The target is a type II toxin-antitoxin system HicA family toxin from Bacteria. The binder is an antibody Fv with a heavy and a light chain, each numbered sequentially from its first residue.

Target sequence: MKSLSSREVIKMLEADGWVHVRTKGDHHQYKHPTKPGRVTVAHPVKDIPPKTLRSIYRQAGWNWDERK

Starting binder, heavy and light chains: VH: EVQLVESGGSVVQPGRALRLSCAASGISIGSNPAYWVRQAPGKGLEWLGYITSIGGRTYYADSVKGRFTISRDNSKNTLYLQMNSLRIEDTAVYYCAKVLASGGEDGEWDIVWGQGTTVTVSS VL: QSVLTQPRSVSGSPGQSVTISCTGTSSDVGGFSNVSWYQQHPGKAPKFMIYDVSERASGVPDRFSGSKSGNTASLIISGLQAEDEADYYCSSAADPHGRVFGGGTQLTVL

Computed backbone of the complex, before any changes:
């Protein structure tokens, strides 16, 4: 049952090279210089719901199983 | 105003090493990814690699992998390119570049470039 | 090692439009939305013009626009002005963790 905050996810994105390019309301959009697509993170959120976190992993191209 | 200033370019013989510097002002060198790009005389641009903002992960083009190393020193606000085993084909103007993003609603994204520093490898 | 294919040169008269093509593969232009264009005047560093295929960087006039179809991206410059005379490079994200540039196109304004 690992939960992550939006701050933790943003640090993970930035460590992977994602760049904060847009904010609309509480939605922060990230793009990557060499990876496709974008990642949207609601911020601030103390505990990201599991379904939302899995979507973020998919958008970022991260292995969901490695978060165990 | 954001500025990047490269230095350290010189004339060297093949096989030698050289370290280039890219001093940043108006922004932290550790925010957003930073790049090295080169341009051989009369040729186009060649991406060399980049370093990420957090964790300092580095990625390199195959042409320089194993010979070049990108690093930074946040206390000096400076990006570095260590070039080992230099070859004649490494002769180029070397640019550092940095991603800027406003983070605002319009989603504007910019890349700021330095003026370049010239490396000449000749025997 | 992959280089996106651009025409070596294009030309146009003031007020006209030109299109500069940039052809890659499914591993770069065809597979990514991260496609950008740079302008470089002689002796100067490149200037970031277009990103994500069609978005203008800050301060870039709306006469510069971009598009993509399949493996080919295009930069369209309308209302040509003398200061548009420069070299133009496309760039794309590429698998894995890399970027490729086109060989550059020299635009002459006659």
């Amino acid at each position: 049952m690992k939960s992550l905050s939006s701050r933790e996810v943003i640090k993970m994105l930035e460590a992977d090279g994602w760049v904060h390019v847009r904010t609309k309301g509480d939605h922060h959009q990230y793009k990557h210089p060499t990876k496709p697509g974008r990642v949207t993170v609601a911020h601030p959120v103390k505990d990201i719901p599991p379904k939302t976190l899995r979507s973020i992993y998919r958008q970022a191209g991260w292995n969901w199983d490695e978060r165990k | 105003e954001v500025q990047l200033v490269e230095s350290g370019g010189s004339v060297v013989q093949p096989g030698r090493a050289l370290r280039l510097s890219c001093a940043a002002s108006g922004i932290s060198i550790g925010s957003n990814p930073a790049y090295w790009v080169r341009q051989a005389p009369g040729k186009g641009l060649e991406w060399l690699g980049y370093i990420t903002s957090i964790g300092g992960r580095t990625y390199y083009a195959d042409s320089v992998k194993g010979r070049f190393t990108i690093s930074r020193d946040n206390s000096k606000n400076t990006l570095y390119l260590q070039m080992n085993s230099l070859r004649i084909e490494d002769t180029a103007v070397y640019y550092c570049a940095k991603v800027l993003a406003s983070g605002g609603e319009d989603g504007e994204w910019d890349i700021v470039w330095g003026q370049g520093t010239t490396v000449t490898v000749s025997s | 090692q992959s280089v996106l294919t651009q025409p070596r040169s294009v030309s146009g008269s003031p007020g006209q439009s030109v299109t500069i093509s940039c052809t890659g593969t499914s591993s770069d232009v065809g597979g990514f939305s991260n496609v950008s264009w740079y302008q470089q005047h002689p002796g100067k560093a490149p200037k970031f013009m277009i990103y994500d295929v069609s978005e203008r960087a800050s301060g870039v006039p709306d006469r510069f626009s971009g598009s993509k179809s399949g493996n080919t991206a295009s930069l369209i410059i309308s209302g040509l002005q003398a200061e548009d005379e420069a070299d133009y490079y496309c760039s794309s994200a590429a698998d894995p963790h890399g970027r490729v540039f086109g060989g550059g196109t020299q635009l002459t304004v006659l």

Every structure and every binding outcome described here is computed; nothing has been measured.

## Step 1: heavy Y59L and heavy G103Y

Heavy Y59, in CDR-H2, makes only slight contact with target D16. Heavy G103, in CDR-H3, pairs backbone to backbone with target T23. The step turns the first into leucine and the second into tyrosine. Together the mutations are predicted to be destabilizing for binding, so the starting design remains the current lead. The model cannot place either new side chain reliably, so their contacts are unknown. One plausible reason is size: a bulky tyrosine may crowd a spot where glycine lets the backbones come close.

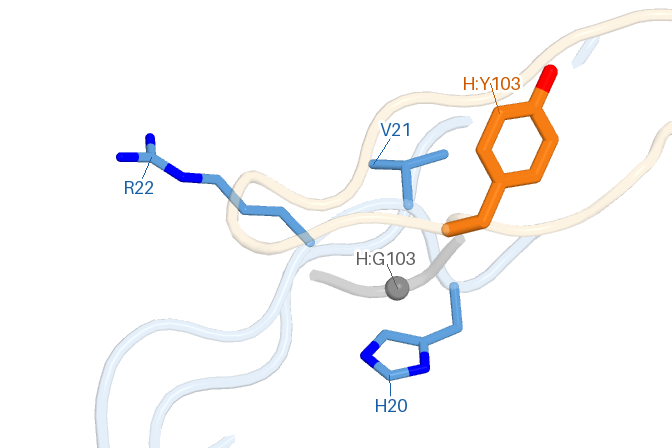
Heavy G103Y laid onto the earlier design's pose, with the old side chain in gray, the new one in orange and target residues H20, V21 and R22 in blue. The close-ups each come from a single predicted structure, whose polar contacts are dashed; only those that persist from model to model count as bonds in the text.

## Step 2: heavy I54G and light D52L

Heavy I54, in CDR-H2, rests against target K11, E14 and A15. Light D52, in CDR-L2, forms a salt bridge with target K31. The mutations remove the first side chain and replace the second with an uncharged one. The association with the target is predicted to be disfavored relative to the current lead, which stays unchanged. Neither new residue has a dependable modelled position. The likely losses are nonpolar surface at 54 and the charge that answers K31, though the pair cannot be separated.

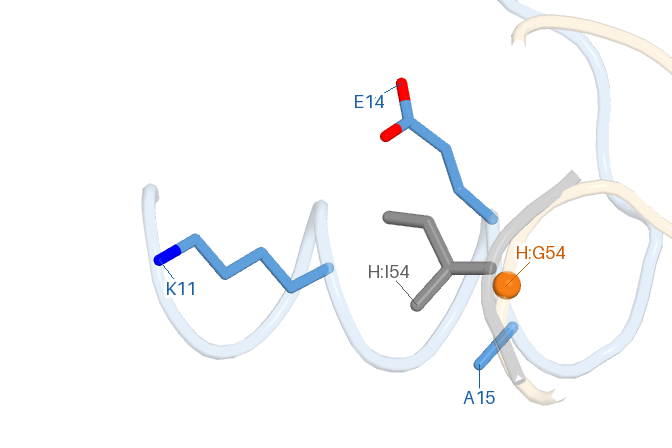
Heavy I54G laid onto the earlier design's pose, with target residues K11, E14 and A15.

## Step 3: heavy T52F and heavy E105Y

The side chain of heavy T52, in CDR-H2, hydrogen-bonds to the backbone of target A15 and also touches D16 and G17. Heavy E105, in CDR-H3, uses its own backbone to hydrogen-bond to target R22. Both residues become aromatic. With these mutations, the predicted association seems to deteriorate, and the current lead is kept. The new contacts cannot be read with confidence. Phenylalanine has no polar group with which to replace threonine's hydrogen bond, which may explain part of the loss; the share owed to E105Y is unknown.

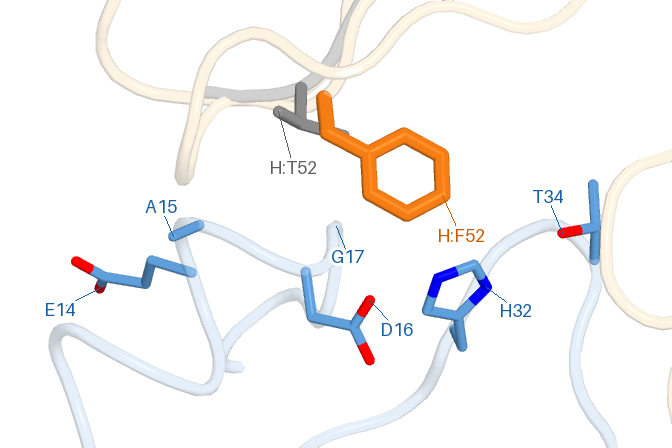
Heavy T52F laid onto the earlier design's pose, with target residues E14, A15, D16, G17, H32 and T34.

## Step 4: heavy G103P

Here heavy G103 changes alone, to proline. The glycine's contribution is its backbone pairing with target T23. Predicted binding deteriorates versus the current lead, so the glycine stays. The model offers no trustworthy placement for the proline. Proline is rigid and has less capacity for backbone hydrogen bonding than glycine, which probably makes it a poor substitute here.

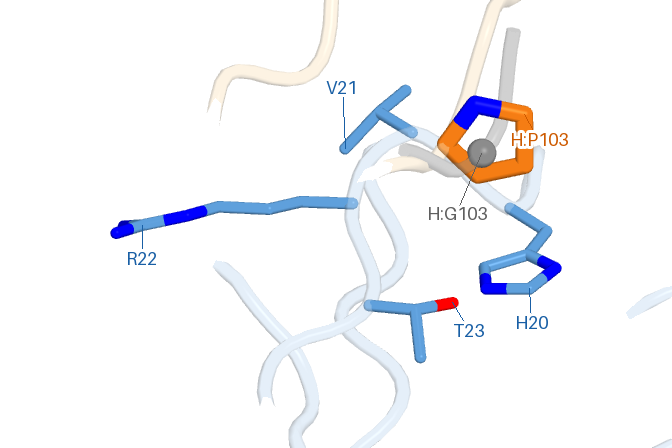
Heavy G103P with target residues H20, V21, R22 and T23.

## Step 5: heavy A101I and heavy E108D

Both positions lie in CDR-H3. Heavy A101 sits against target V21, while heavy E108 only grazes the same valine. The mutations enlarge the first side chain and shorten the second, keeping its negative charge. The pair is predicted to be destabilizing for binding, and neither mutation is carried forward. No new contact can be assigned with confidence. Isoleucine is nonpolar, as V21 would suit, so its extra bulk is the likelier problem, but E108D has not been ruled out.

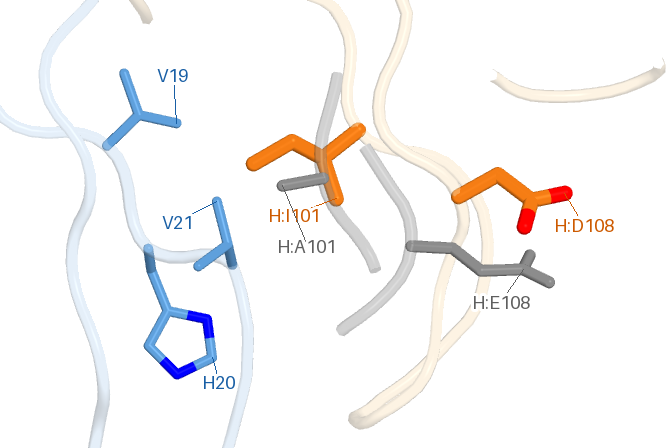
Heavy A101I and heavy E108D with target residues V19, H20 and V21.

## Step 6: heavy S53P and heavy G103E

The side chain of heavy S53, in CDR-H2, hydrogen-bonds to the backbone of target E14. Heavy G103 holds its backbone pairing with target T23. Serine becomes proline and glycine becomes glutamate. The model's prediction is that association with the target is disfavored relative to the current lead, which does not change. Where the new residues settle is uncertain. Proline lacks serine's hydroxyl, and glutamate adds bulk where there was none; either could contribute.

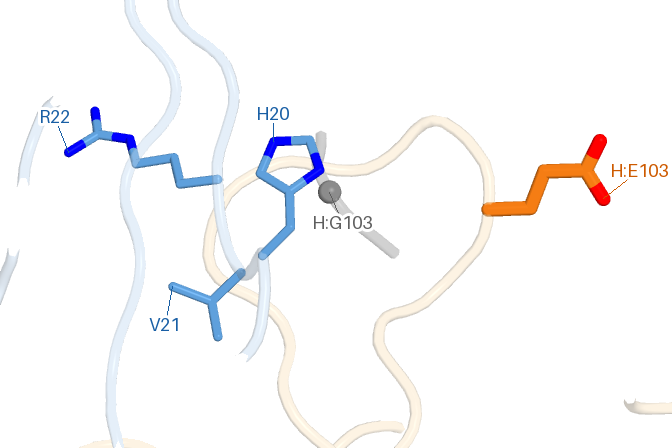
Heavy G103E laid onto the earlier design's pose, with target residues H20, V21 and R22.

## Step 7: light P96E

Light P96, in CDR-L3, has no lasting contact with the target in the current lead. The mutation gives it a negatively charged side chain. The predicted association seems to hold, roughly level with the current lead, and proline is retained. Glutamate finds no steady partner either, while light D52 loses its packing against target K31. A side chain that is not engaged before or after would be expected to matter little.

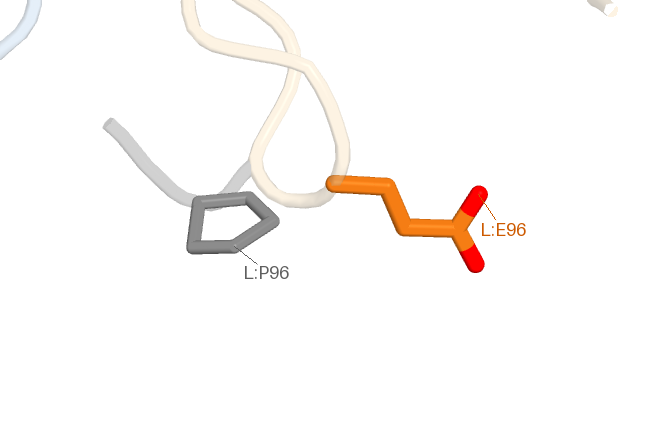
Light P96E, with the old binder laid onto the new pose; no target residue is close enough to be drawn.

## Step 8: heavy N32D and light R99N

Heavy N32, in CDR-H1, packs against target V19. The side chain of light R99, in CDR-L3, hydrogen-bonds to the backbone of target P33. One mutation introduces a negative charge, and the other replaces a long charged side chain with a short neutral one. Predicted binding deteriorates versus the current lead, and both original residues stay. The modelled positions of the replacements are too uncertain to interpret. A charge beside nonpolar V19 and a shorter reach toward P33 are both reasonable suspects.

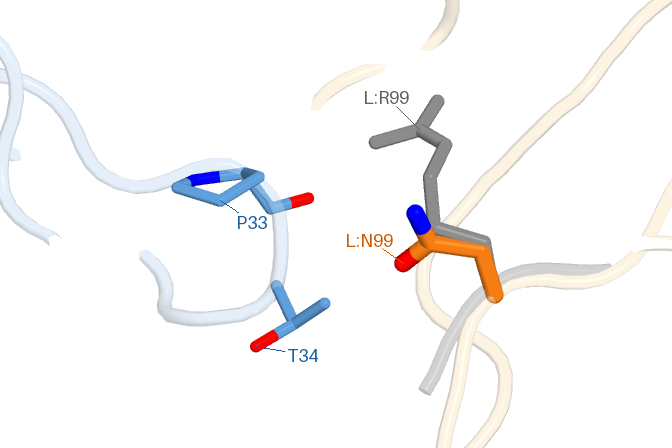
Light R99N laid onto the earlier design's pose, with target residues P33 and T34.

## Step 9: heavy A34S

Heavy A34, in CDR-H1, has no steady contact with the target. Serine is a little larger and polar. The mutation is predicted to be neutral for binding, so the current lead keeps its alanine. Serine does not reach the target either, which fits the small effect.

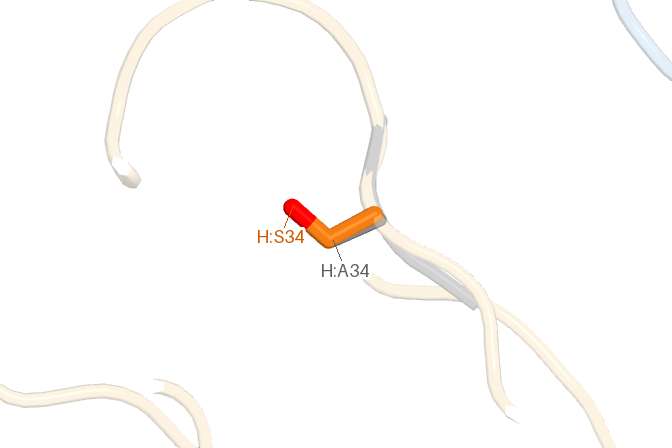
Heavy A34S; no target residue is close enough to be drawn.

## Step 10: heavy V99I and light N34L

Heavy V99, in CDR-H3, packs against target V19. The side chain of light N34, in CDR-L1, hydrogen-bonds to the backbone of target H32 and P33. Valine grows to isoleucine, and polar asparagine becomes nonpolar leucine. The association is predicted to be favored over the current lead, and this design becomes the new one.

Heavy I99 now touches P33 as well as V19, and light L34 packs on T34, K35 and P36. Heavy W109 gains P33 and light R99 gains T34, while heavy P33 loses its contact with target P33 and heavy Y50 loses T34. Greater nonpolar contact may outweigh the lost hydrogen bonds, but the two mutations cannot be credited separately.

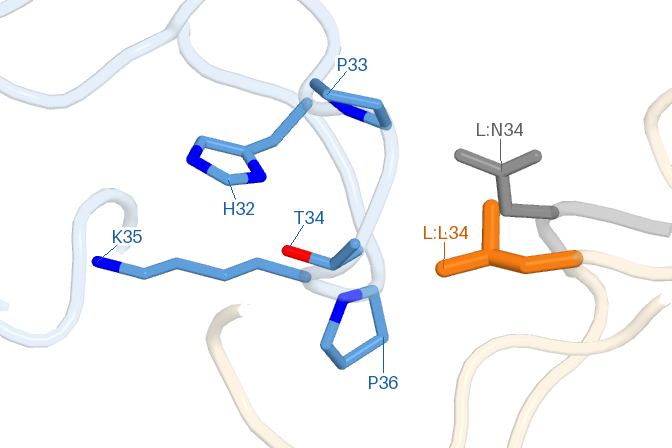
Light N34L with target residues H32, P33, T34, K35 and P36.

## Step 11: heavy I54Y and heavy G103Y

In the current lead, heavy I54 packs on target E14 and A15, and heavy G103 still pairs with T23. Both become tyrosine. With these mutations, the predicted association seems to deteriorate badly, and the lead is unchanged. Neither tyrosine can be located with confidence. Two large aromatic side chains may simply be too big for these sites, though the share of each is unresolved.

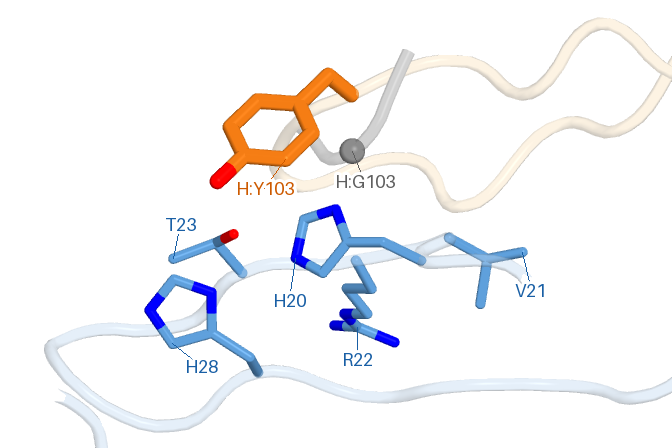
Heavy G103Y with target residues H20, V21, R22, T23 and H28.

## Step 12: heavy G103L

Heavy G103 changes alone again, this time to leucine, with the same backbone pairing to target T23 at stake. Predicted binding deteriorates versus the current lead, and glycine is kept. Leucine packs on H20 but loses the hydrogen bonds to T23, and neighboring heavy G104 loses its own pairing there. Heavy W109 gains contact with H32. The new side-chain contact apparently does not repay the lost backbone bonds.

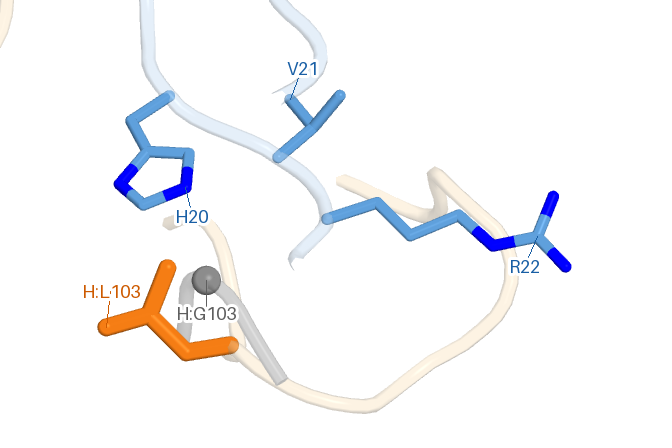
Heavy G103L with target residues H20, V21 and R22.

## Step 13: heavy I54F

Heavy I54, resting on target E14 and A15, becomes phenylalanine. The mutation is predicted to be destabilizing for binding, so isoleucine remains. The larger ring only skims E14. Nearby, heavy T52 trades A15 for D16, heavy R57 leaves A15, and light P96 loses a backbone hydrogen bond to T34, although heavy P33 regains target P33. The aromatic ring seems too bulky to keep isoleucine's contacts.

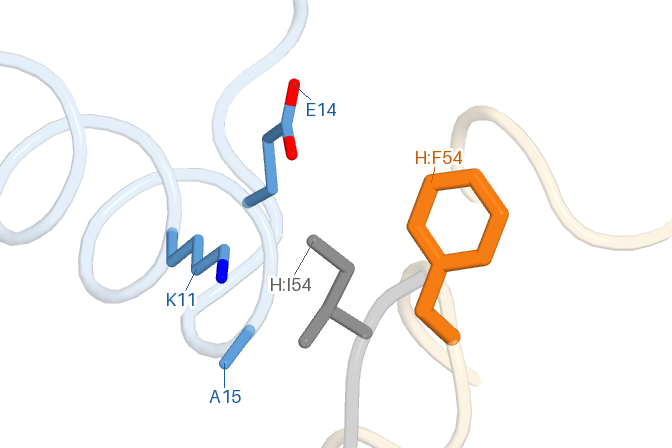
Heavy I54F with target residues K11, E14 and A15.

## Step 14: light G98T

Light G98, in CDR-L3, lies at the edge of target T34 with little real contact. Threonine adds a small, partly polar side chain. The association is predicted to be favored over the current lead, and G98T is carried forward. Yet T98 touches T34 as lightly as glycine did, so the contacts do not explain the gain.

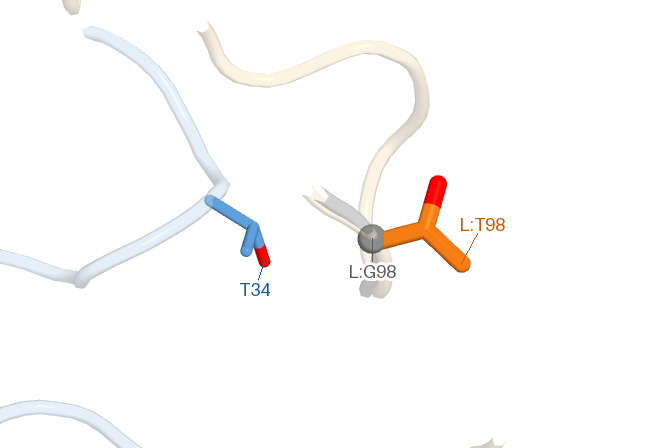
Light G98T with target residue T34.

## Step 15: heavy A34S and heavy E108Y

Heavy A34 still has no steady target contact, and heavy E108 only brushes V21. Alanine becomes serine, and charged glutamate becomes aromatic tyrosine. With both mutations, the predicted association seems to improve, and the pair enters the current lead.

Neither residue's own contact changes noticeably. Elsewhere, light H97 gains D16, while heavy S53 loses its hydrogen bond to the E14 backbone and heavy W109 loses P33. These shifts do not clearly account for the gain. A34S alone was neutral on the starting design, which points toward E108Y without proving it.

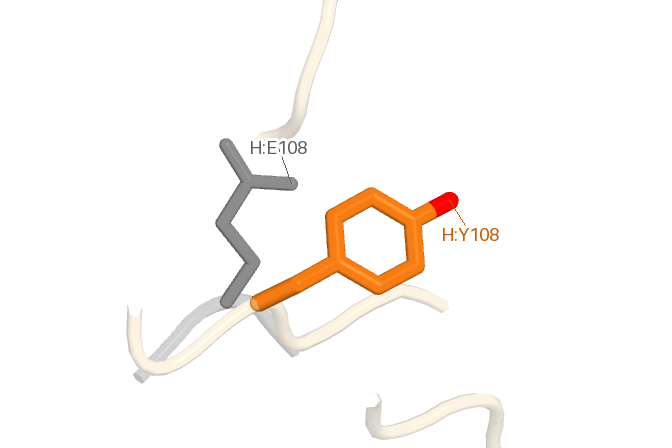
Heavy E108Y; no target residue is close enough to be drawn.

## Step 16: heavy P33L

Heavy P33, in CDR-H1, packs on target G17 and V19. Leucine is also nonpolar but more flexible. Predicted binding deteriorates sharply versus the current lead, and proline stays. Leucine keeps both contacts and adds target P33, so its own packing does not explain the result. Heavy Y35 loses P33 and light H97 loses D16, which may be part of the cost.

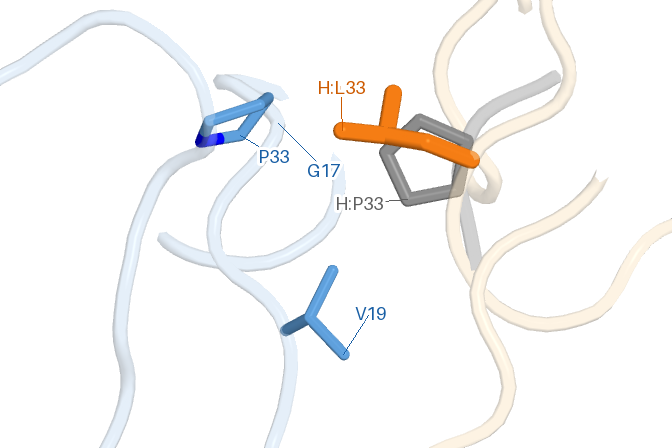
Heavy P33L with target residues G17, V19 and P33.

## Step 17: light P96E

This mutation returns in a changed setting: light P96 now packs on target K35. The change to glutamate is predicted to be neutral for binding, and the lead keeps proline. Glutamate still touches K35 and gains a backbone hydrogen bond to T34, while light H97 loses D16. The gain and the loss may roughly cancel.

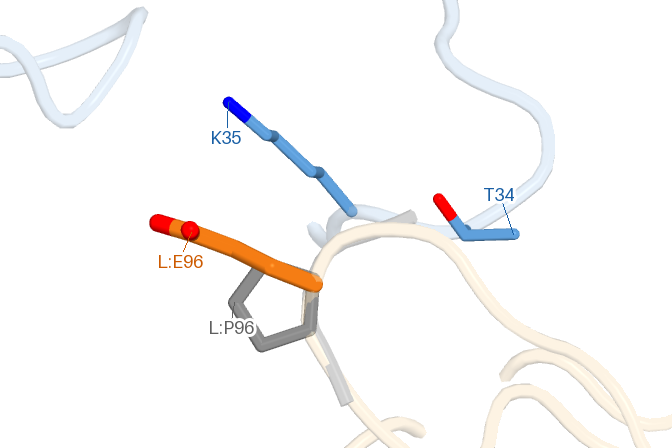
Light P96E with target residues T34 and K35.

## Step 18: heavy G103P and light P96E

Heavy G103 now pairs through its backbone with target V21 and T23, and light P96 packs on K35. The step combines proline at the first position with glutamate at the second. The association is predicted to be disfavored relative to the current lead, which stands.

Proline packs on H20, V21 and R22 and keeps its backbone bonding to T23, but loses the pairing with V21. Glutamate forms a salt bridge with K35 and a backbone hydrogen bond to T34. Heavy W109 gains P33, and light H97 loses D16. Since P96E alone is neutral on this same lead, G103P is the likely source of the loss, perhaps through the missing V21 pairing.

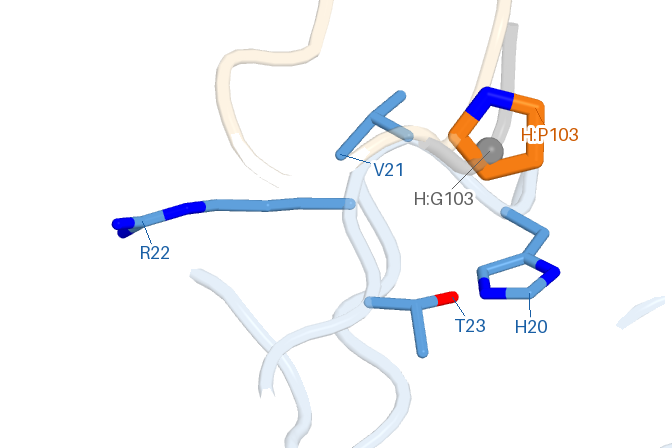
Heavy G103P with target residues H20, V21, R22 and T23.

## The resulting design

The best design overall is the lead from step 15, carrying heavy A34S, V99I and E108Y with light N34L and G98T. Its binding is predicted to be far better than the starting design's, and its modelled interface is moderately confident.

Final binder, heavy and light chains: VH: EVQLVESGGSVVQPGRALRLSCAASGISIGSNPSYWVRQAPGKGLEWLGYITSIGGRTYYADSVKGRFTISRDNSKNTLYLQMNSLRIEDTAVYYCAKILASGGEDGYWDIVWGQGTTVTVSS VL: QSVLTQPRSVSGSPGQSVTISCTGTSSDVGGFSLVSWYQQHPGKAPKFMIYDVSERASGVPDRFSGSKSGNTASLIISGLQAEDEADYYCSSAADPHTRVFGGGTQLTVL

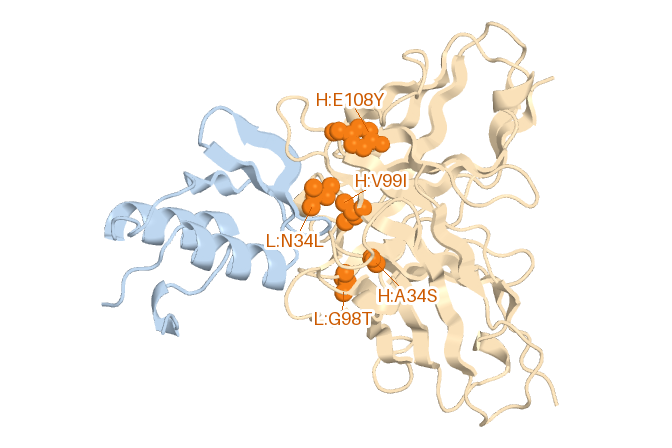
The whole final complex, with the target in pale blue, the binder in pale orange and the side chains that differ from the start as orange spheres.

## What this target wants from a binder

The clearest preference is for glycine at heavy 103, beside the target strand holding V21 and T23. Proline and leucine are each predicted to weaken binding when tried alone there, and tyrosine and glutamate appear only in combinations that also fare worse. Avoid adding a side chain at this position.

Heavy 54, facing E14 and A15, favors isoleucine. Phenylalanine alone is predicted to be worse; glycine and tyrosine also lose, but alongside other mutations. Heavy 33 favors proline strongly over leucine, even though leucine keeps the nonpolar contacts.

Around V19 and the P33 to P36 stretch, the predictions favor nonpolar side chains: isoleucine at heavy 99 and leucine at light 34, supported as a pair. Threonine at light 98 is favored by itself, for reasons the contacts do not show. Tyrosine at heavy 108 is probably helpful, but it was tested only with A34S.

Other positions deserve caution rather than firm rules. Light D52 answers the positive charge of K31, light R99 bonds to the P33 backbone, and heavy T52 bonds to the A15 backbone. Replacing any of them coincides with weaker predicted binding, always with a second mutation present. Small alanine at heavy 101, against V21, carries the same doubt. Light 96 has more freedom: proline and glutamate are predicted to perform about equally, even where glutamate can approach K35.